Design review: an antibody Fv against an alphaproteobacterial DUF4410 protein

The surface this antibody covers is made of a strand and its flanking residues, a neighbouring hairpin and one side of a helix near the C-terminus. It belongs to a DUF4410 domain-containing protein from Alphaproteobacteria, and the sequence shown may be one domain of that protein. All structures and effects described here come from computational prediction, and none has been measured.

Target sequence: MPRLPRFALAACLPLLAACQTDSRQHVLATTNSQLAQRAISTRAFDTEDRTAVFRGVLSALQDLGFVVDRADPVLGTVSATRFGNGVVRFTVTVRAGNGPRSIVRASGQLNQHELSDPAPFQRFFEALSQALFLQANQID

Starting design: VH: EVQLVESGGGLVKPGGSLKLSCAASGFTFSNYAMSWVRQTPEKRLELVAHINHSGSTTYYPDTVKGRFTISRDNAKNTLYLQMSSLKSEDTAMYYCTRNLLLEYEYDYWGQGTTLTVSS VL: DIVMTQSHKFMSTSVGDRVSITCKASQDIDGLLAWYQQRPGQSPKLLIYSAINRYTGVPDRFTGSGSGTDFTFTISSVQAEDLAVYYCQQTYSDPLTFGGGTKLEIK

Modelled complex:
């Protein structure tokens, strides 16, 4: 019976030697993963008020137990970390969409590996929708 | 329990005008953006007009811009579509739709009201 | 405007079959795609939003997948009540646009 062939280790040796073929395959795999990530981690909201959306992102992350590491309201970016059964890191961006909308994209890692499970993103966007709803119904 | 009931459809000559109404119940109307979506005789769906929860922001595709006006009365839980300069290509079933909270998908649709524009 | 193309206007299937309906966008829409069901004589109903999220109360036999420009709606085990026209819609850019629909017929 063939063992796990050393294809991973052999690929690691060329990779350690900065093999160009391995680098290109890695880039292509990352690109495909980013396209799938956008499909599971992007929502469009019916508001032009990016400041309110940004505050909602902060609130949603905090409600889910994240500690905000960095928040840049000018660039519309937030990074945050949650400790528990593993370390989850989220990066969230808020940008203008086409027309009167704001687009929120989240990306994440679990223990430094790309998070591709849709459930954490679904929980984040549910919390975000709730936070934005509460903002819309509260007087300053 | 969410209900959207359209009314006001009918037969109109080209160049005419008509106002559609949509009575909403079973939800807090003023929290939701609303839209009018039409279905042509060929069964194609087209967005006609969109209005945000407060009525402060509207959107119209170029096909109806300047001829149609969406409005809402949050005290009466009613959505409106004022249509003017009607053309034969405006013939369709018109649906009142509710957007997902703060998003763009249509989670509830009325039964529709038919507009026929014909000589 | 973003053109949404459903290449099959009609599809025929049997109760219990797996069926997949495709939708192609004329540009990348960031996964901002919805699927609607319209049964004969009824108004459309939301099934899937943001490509993969089932709307409340939608049975788990209905799933959405895809990314970029290519999206798929799948019924894992077709039931008689699934006789309907299925529409995709992009929510990425104004005007929000629909596909032409795919009529699922039960033989």
């Amino acid at each position: 019976m063939p063992r796990l062939p050393r294809f991973a280790l052999a690929a690691c040796l060329p990779l350690l030697a900065a093999c160009q073929t391995d680098s290109r395959q890695h880039v292509l795999a990352t690109t495909n993963s980013q396209l799938a990530q956008r499909a599971i981690s992007t929502r469009a909201f019916d508001t032009e008020d990016r400041t309110a959306v940004f505050r909602g992102v902060l609130s949603a992350l905090q409600d889910l137990g994240f500690v905000v590491d960095r928040a840049d309201p000018v660039l519309g970016t937030v990074s945050a970390t949650r400790f528990g059964n593993g370390v989850v890191r989220f990066t969230v961006t808020v940008r203008a969409g086409n027309g009167p909308r704001s687009i929120v994209r989240a990306s994440g890692q679990l223990n430094q590996h790309e998070l591709s499970d849709p459930a954490p993103f679904q929980r984040f966007f549910e919390a975000l929708s709730q936070a934005l709803f509460l903002q819309a119904n509260q007087i300053d | 329990e969410v209900q959207l009931v359209e009314s006001g459809g009918g037969l109109v000559k080209p160049g005419g005008s008509l106002k559609l109404s949509c009575a909403a119940s079973g939800f807090t109307f003023s929290n939701y953006a609303m839209s009018w979506v039409r279905q042509t005789p060929e069964k194609r769906l087209e967005l006609v007009a969109h209005i945000n929860h407060s009525g402060s922001t509207t959107y119209y595709p170029d096909t109806v811009k300047g001829r149609f006006t969406i409005s809402r009365d949050n005290a009466k839980n009613t959505l409106y579509l004022q249509m003017s300069s009607l053309k034969s290509e405006d013939t369709a079933m018109y649906y009142c739709t509710r957007n997902l909270l703060l998003e763009y998908e249509y989670d509830y649709w009325g039964q529709g009201t038919t507009l026929t524009v014909s000589s | 405007d973003i053109v949404m193309t459903q290449s099959h206007k009609f599809m025929s299937t049997s109760v219990g079959d797996r069926v997949s309906i495709t939708c192609k966008a004329s540009q990348d829409i960031d996964g901002l795609l919805a699927w609607y069901q319209q049964r004969p004589g009824q108004s459309p109903k939301l099934l899937i939003y943001s490509a993969i999220n089932r709307y409340t109360g939608v049975p788990d036999r209905f799933t959405g997948s895809g990314s970029g420009t290519d999206f798929t709606f799948t019924i894992s085990s077709v039931q008689a009540e699934d006789l309907a026209v299925y529409y995709c819609q992009q929510t990425y850019s104004d005007p929000l646009t629909f596909g032409g629909g795919t009529k699922l017929e039960i033989k």

Numbering runs sequentially along each chain and follows no antibody scheme. Binder residues are labelled heavy or light, and all others belong to the target.

In the starting model, heavy CDR3 lies against the strand, where heavy E103 pairs with R43 and heavy Y104 rests on A44, F45, D46 and R101. Heavy N31 and heavy L101 meet F133 on the helix. Light CDR1 forms salt bridges to R38 and R95, light CDR2 reaches Q122, and light CDR3 meets the hairpin at N98 and R101.

The first round makes the replacements light D28N + D94G + L96F, and the variant is predicted to bind much more weakly than the start. Light D28 pairs with R38 and light D94 with R101, while light L96 only grazes R101. The variant has no reliable docked structure. Losing the acidic partners of these arginines is a plausible cause, though the bulkier phenylalanine may contribute.

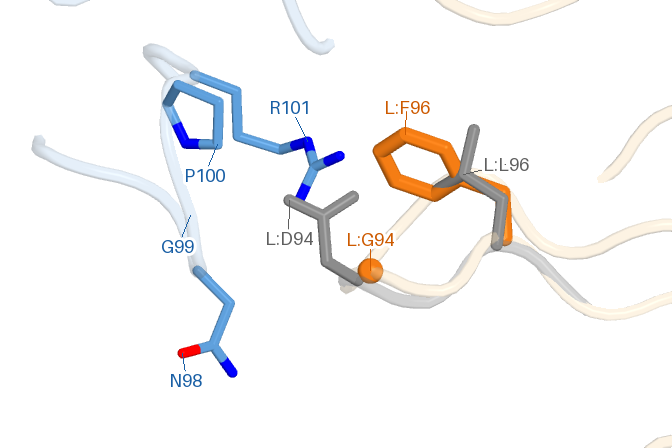
Light D94G and L96F near target N98 to R101, laid onto the earlier pose, with old side chains in gray, new ones in orange and target residues in blue. Each close-up shows one of several predicted models, with close polar atoms joined by dashes; the text counts only contacts that most of the models share.

With light G31D, the predicted effect is negative. The glycine in light CDR1 just brushes A39, and with aspartate there the model cannot place the antibody with confidence. An acid might seem suited to the nearby arginines, but the loop may lack room for it or resist more negative charge beside light D28 and D30.

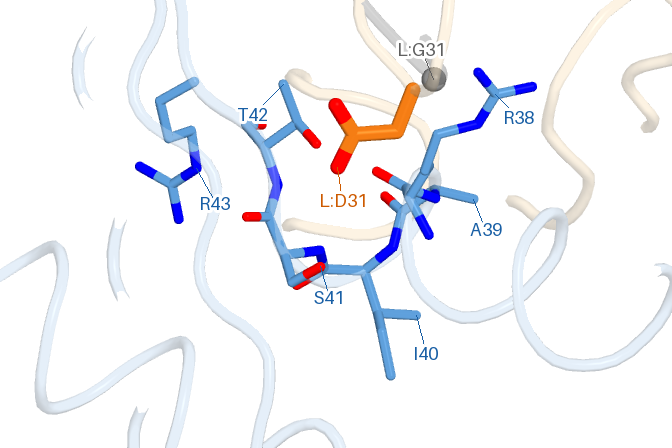
Light G31D laid onto the earlier pose, beside target R38 to R43.

Heavy L102G + light D30L + light Y92R underperforms badly in silico. In the starting design, heavy L102 lies against L132 and hydrogen bonds to D46 backbone to backbone, light D30 pairs with R38 and R95, and light Y92 skims N98 and R101. No dependable complex emerges. The changes strip away a hydrophobic side chain and an acid and put a positive charge near R101, but their effects cannot be separated here.

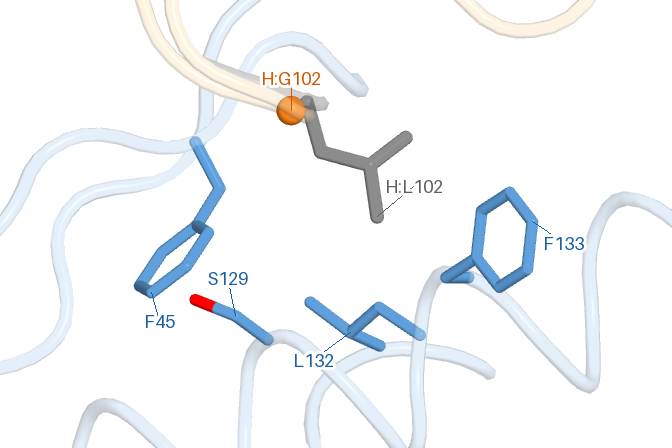
Heavy L102G with target F45, S129, L132 and F133.

Light D94N on its own is predicted to diminish binding. Asparagine has nearly the shape of aspartate but cannot form its salt bridge to R101, and the docking becomes uncertain. This suggests that the charge matters at this spot in light CDR3. The starting design remains the best design so far.

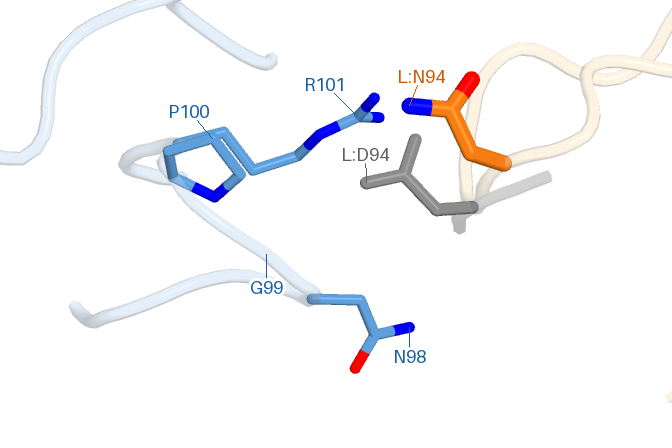
Light D94N beside target N98, G99, P100 and R101.

Heavy L100K, in CDR3, is predicted to boost binding. The leucine has no consistent contact with the target, and the lysine sits near R43, a like charge, so its own contacts do not explain the gain. Around it, heavy L102 picks up S129, light Y49 settles against R43 and light S50 hydrogen bonds to the T42 backbone. The salt bridges from light D28 and D30 to R38 disappear, as does a hydrogen bond from heavy H50 to D46. The benefit may come from a shift in how the antibody sits, and the lysine is carried forward.

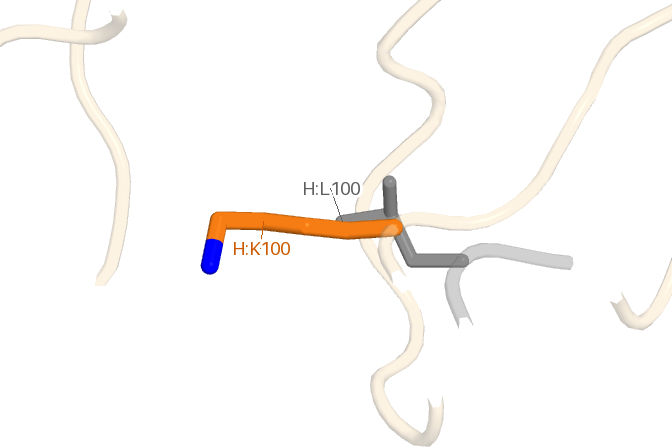
Heavy L100K, with no target residue close enough to be drawn.

The heavy L102Y variant is expected to be a weaker binder than the best design so far. The leucine lies on S129, L132 and F133 of the helix. Tyrosine keeps L132, F133 and the backbone hydrogen bond to D46 but loses S129. Regained contacts elsewhere, including heavy H50 with D46 and light D28 with R38, do not compensate. The ring may be too bulky to fit well between strand and helix.

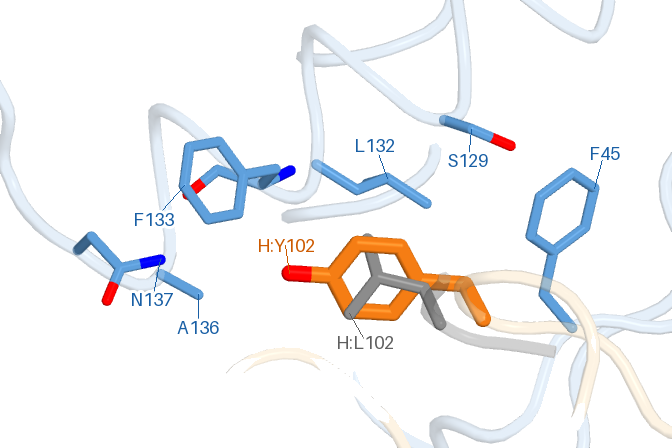
Heavy L102Y among target F45, S129, L132, F133, A136 and N137.

Heavy H53I leaves predicted binding about the same. Neither histidine nor isoleucine holds a lasting target contact from this CDR2 position, which fits the neutral outcome, although heavy H50 recovers its hydrogen bond to D46. The histidine stays.

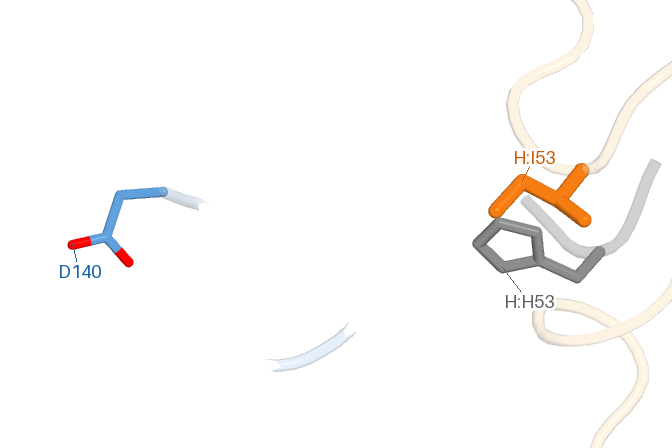
Heavy H53I near target D140.

Heavy A33S + heavy L102G + light D30L is predicted to bind far more tightly, and becomes the best design so far. The alanine in heavy CDR1 makes no steady contact, whereas the serine hydroxyl hydrogen bonds to D46, as heavy H50 does again. Heavy G102 gives up the leucine's packing on the helix but preserves the backbone bond to D46. Light L30 trades salt bridges, by now with R95 and R105, for glancing contact with R38, A39, T42 and I103. Meanwhile heavy N31 moves from F133 to L134, heavy T57 reaches P100, and light Y49 leaves R43.

One reading is that the glycine lets the heavy chain settle closer while the serine secures D46, but no replacement can take the credit alone. Heavy L102G and light D30L also appeared in the third round, with light Y92R and without heavy S33 or K100, so their worth evidently depends on the rest of the design.

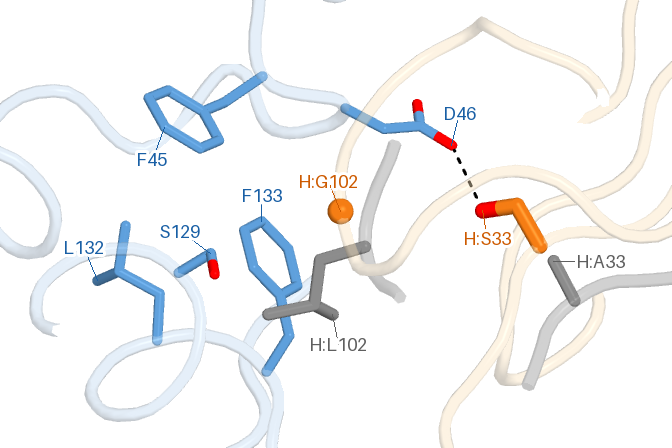
Heavy L102G and A33S with target F45, D46, S129, L132 and F133.

For heavy N31H, the predicted effect is strongly negative. The asparagine now lies against L134 and Q135 in the tail beyond the helix, hydrogen bonding to the Q135 backbone and to Q138. Histidine loses all of this and rests on F133 instead, and heavy L101 loses Q130. The compact amide appears to suit the tail's polar groups in a way the larger ring cannot.

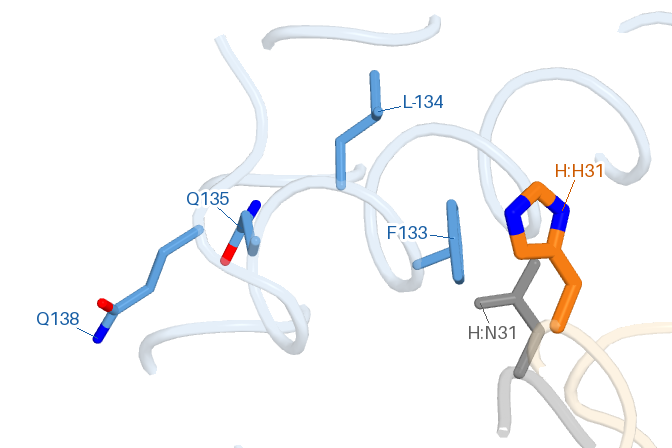
Heavy N31H beside target F133, L134, Q135 and Q138.

Heavy Y104D + light D94T + light L96R is expected to be a much weaker binder. Heavy Y104 spans A44, F45, D46 and R101 and hydrogen bonds to D46, light D94 pairs with R101, and light L96 sits at that arginine's edge. The variant finds no convincing placement. Each change could hurt, since together they remove the ring and the salt bridge and bring like charges toward both D46 and R101.

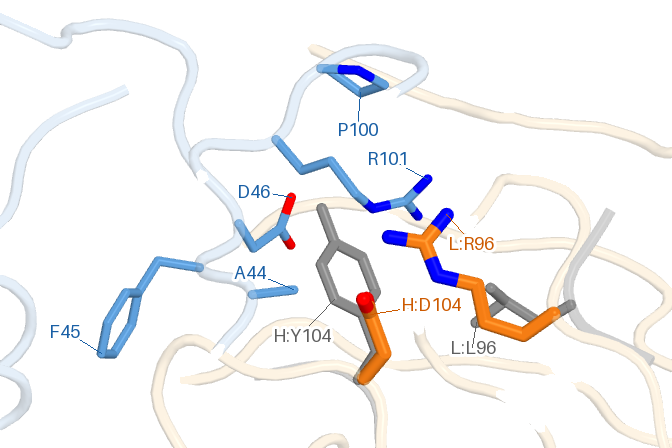
Heavy Y104D and light L96R laid onto the earlier pose, with target A44, F45, D46, P100 and R101.

Light N53D outperforms the best design so far in silico. The aspartate in light CDR2 retains the asparagine's packing and hydrogen bond with Q122 and adds a salt bridge to R43. Light Y49 and light S50 also engage R43, and heavy K100 is again close to it, while the contacts of light D28 with R38 and light I52 with I40 drop out. Adding a complementary charge without changing shape probably accounts for the gain, and the replacement is kept.

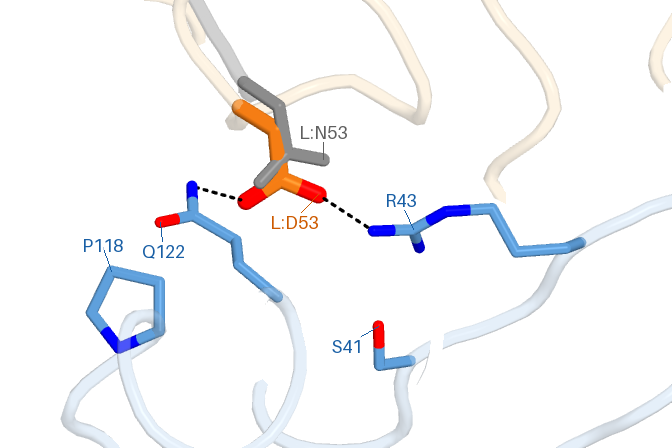
Light N53D with target S41, R43, P118 and Q122.

Heavy S33H + heavy T57S + light D94E is predicted to diminish binding sharply. These positions supply a hydrogen bond to D46, a faint touch on P100 and the salt bridge to R101, respectively, and the altered antibody cannot be docked reliably. Histidine may crowd D46, and glutamate keeps the charge but may be too long. The round does not tell these possibilities apart.

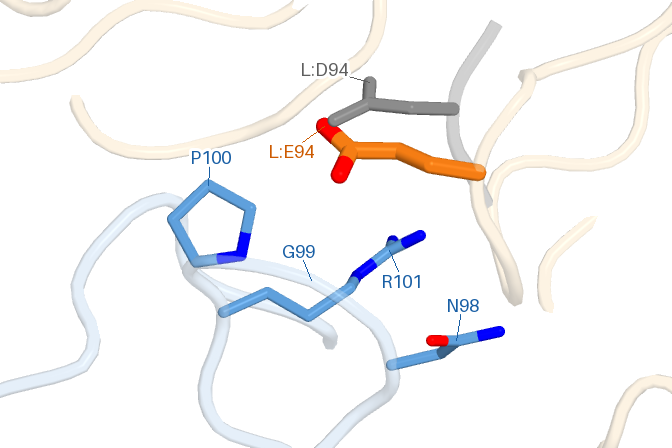
Light D94E beside target N98, G99, P100 and R101.

Heavy N31D + heavy S56P + light D53N is predicted to bind far more weakly. Heavy N31 holds L134, Q135 and Q138, heavy S56 hydrogen bonds to D140, and light D53 bridges to R43. No trustworthy arrangement remains. Aspartate and proline both remove hydrogen bond donors facing the tail. Since earlier designs docked with light N53, that reversal is unlikely to be the whole explanation.

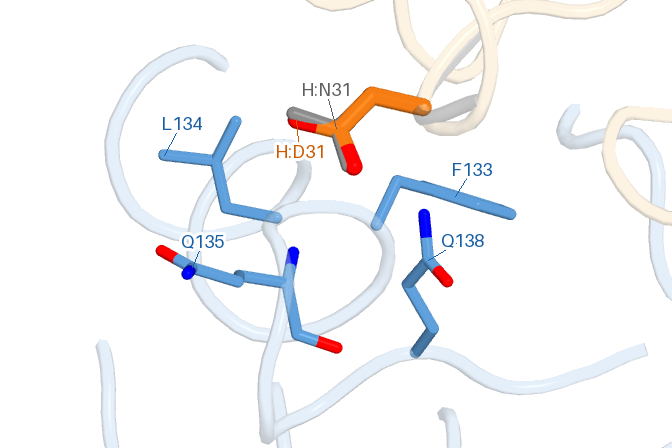
Heavy N31D laid onto the earlier pose, with target F133, L134, Q135 and Q138.

In silico, heavy Y104R + light L32Y + light R54Y underperforms by a wide margin. Heavy Y104 and light L32 between them cover the target from T42 to D46, while light R54 hardly reaches Q122. The variant's position on the target is unresolved. An arginine facing R101 and a larger ring against the strand are both plausible culprits.

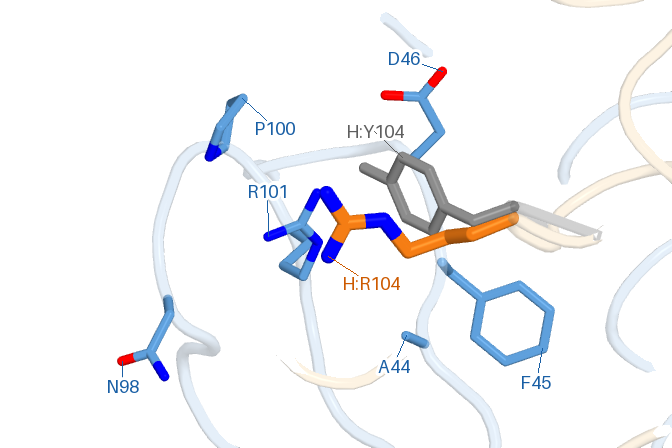
Heavy Y104R laid onto the earlier pose, with target A44, F45, D46, N98, P100 and R101.

Light Y49E has a large negative predicted effect. This framework tyrosine lies against R43, and with glutamate in its place the model settles on no clear complex. The arginine already pairs with heavy E103 and light D53, so another acid may simply crowd like charges together while removing a useful aromatic surface.

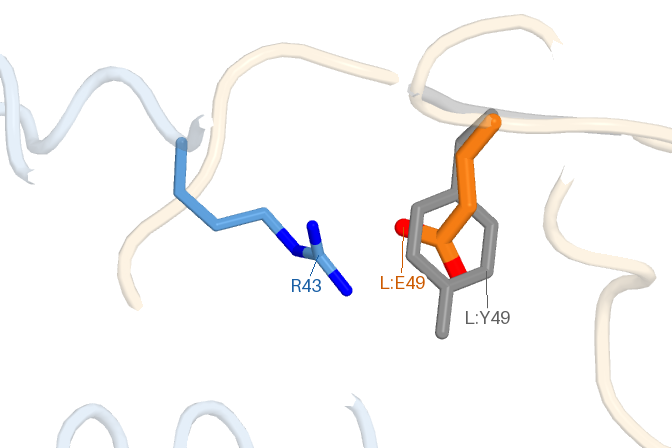
Light Y49E laid onto the earlier pose, next to target R43.

The variant with heavy S56A + heavy Y104H + light S50Q is expected to be a far weaker binder. Alanine lacks the hydroxyl that bonds to D140, histidine offers a smaller ring than the tyrosine beside D46 and R101, and glutamine is much longer than the serine that bonds to R43 and the T42 backbone. The docking is again unreliable, and any of these changes could be responsible.

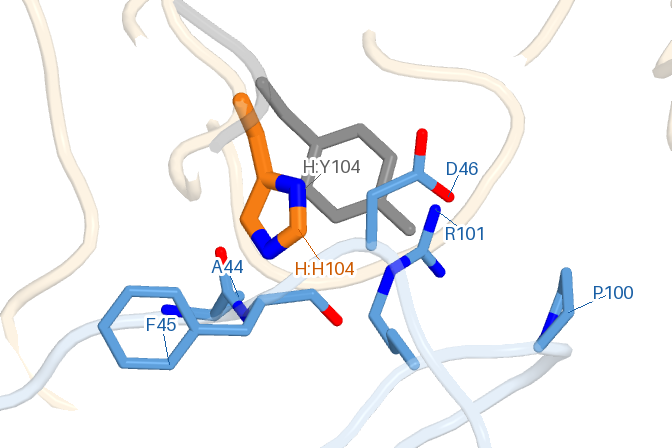
Heavy Y104H laid onto the earlier pose, with target A44, F45, D46, P100 and R101.

The best design overall carries heavy A33S + L100K + L102G and light D30L + N53D. It has a confidently modelled interface and is predicted to bind far more tightly than the start.

Final design: VH: EVQLVESGGGLVKPGGSLKLSCAASGFTFSNYSMSWVRQTPEKRLELVAHINHSGSTTYYPDTVKGRFTISRDNAKNTLYLQMSSLKSEDTAMYYCTRNKLGEYEYDYWGQGTTLTVSS VL: DIVMTQSHKFMSTSVGDRVSITCKASQDILGLLAWYQQRPGQSPKLLIYSAIDRYTGVPDRFTGSGSGTDFTFTISSVQAEDLAVYYCQQTYSDPLTFGGGTKLEIK

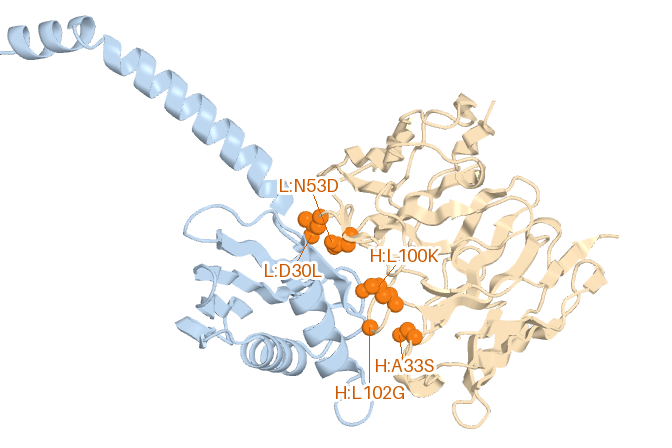
The final complex, with the target in pale blue, the binder in pale orange and the side chains that differ from the start as orange spheres.

The predictions favor a binder centred on the stretch from T42 to D46. Around R43 they favor acids at heavy 103 and light 53, tyrosine at light 49 and serine at light 50, with light L32 against the strand. Lysine at heavy 100 is also preferred, for reasons the contacts leave unclear. D46 takes hydrogen bonds from heavy S33, H50 and Y104 and from the backbone at heavy 102, where glycine suffices in the final context. Heavy Y104 also covers R101, although it was only ever replaced alongside other residues. R101 is best met by aspartate at light 94.

On the helix and tail, the models favor heavy L101 against S129, Q130, F133 and L134, and asparagine at heavy 31 for Q135 and Q138. Heavy S54 and S56 hydrogen bond to D140, as does heavy H53 in the final model, despite its earlier lack of contact. Salt bridges to R38 appear dispensable. The changes to avoid, on these predictions, are neutralizing light 94, placing tyrosine at heavy 102 or histidine at heavy 31, and adding acids at light 31 or 49 merely because an arginine is near.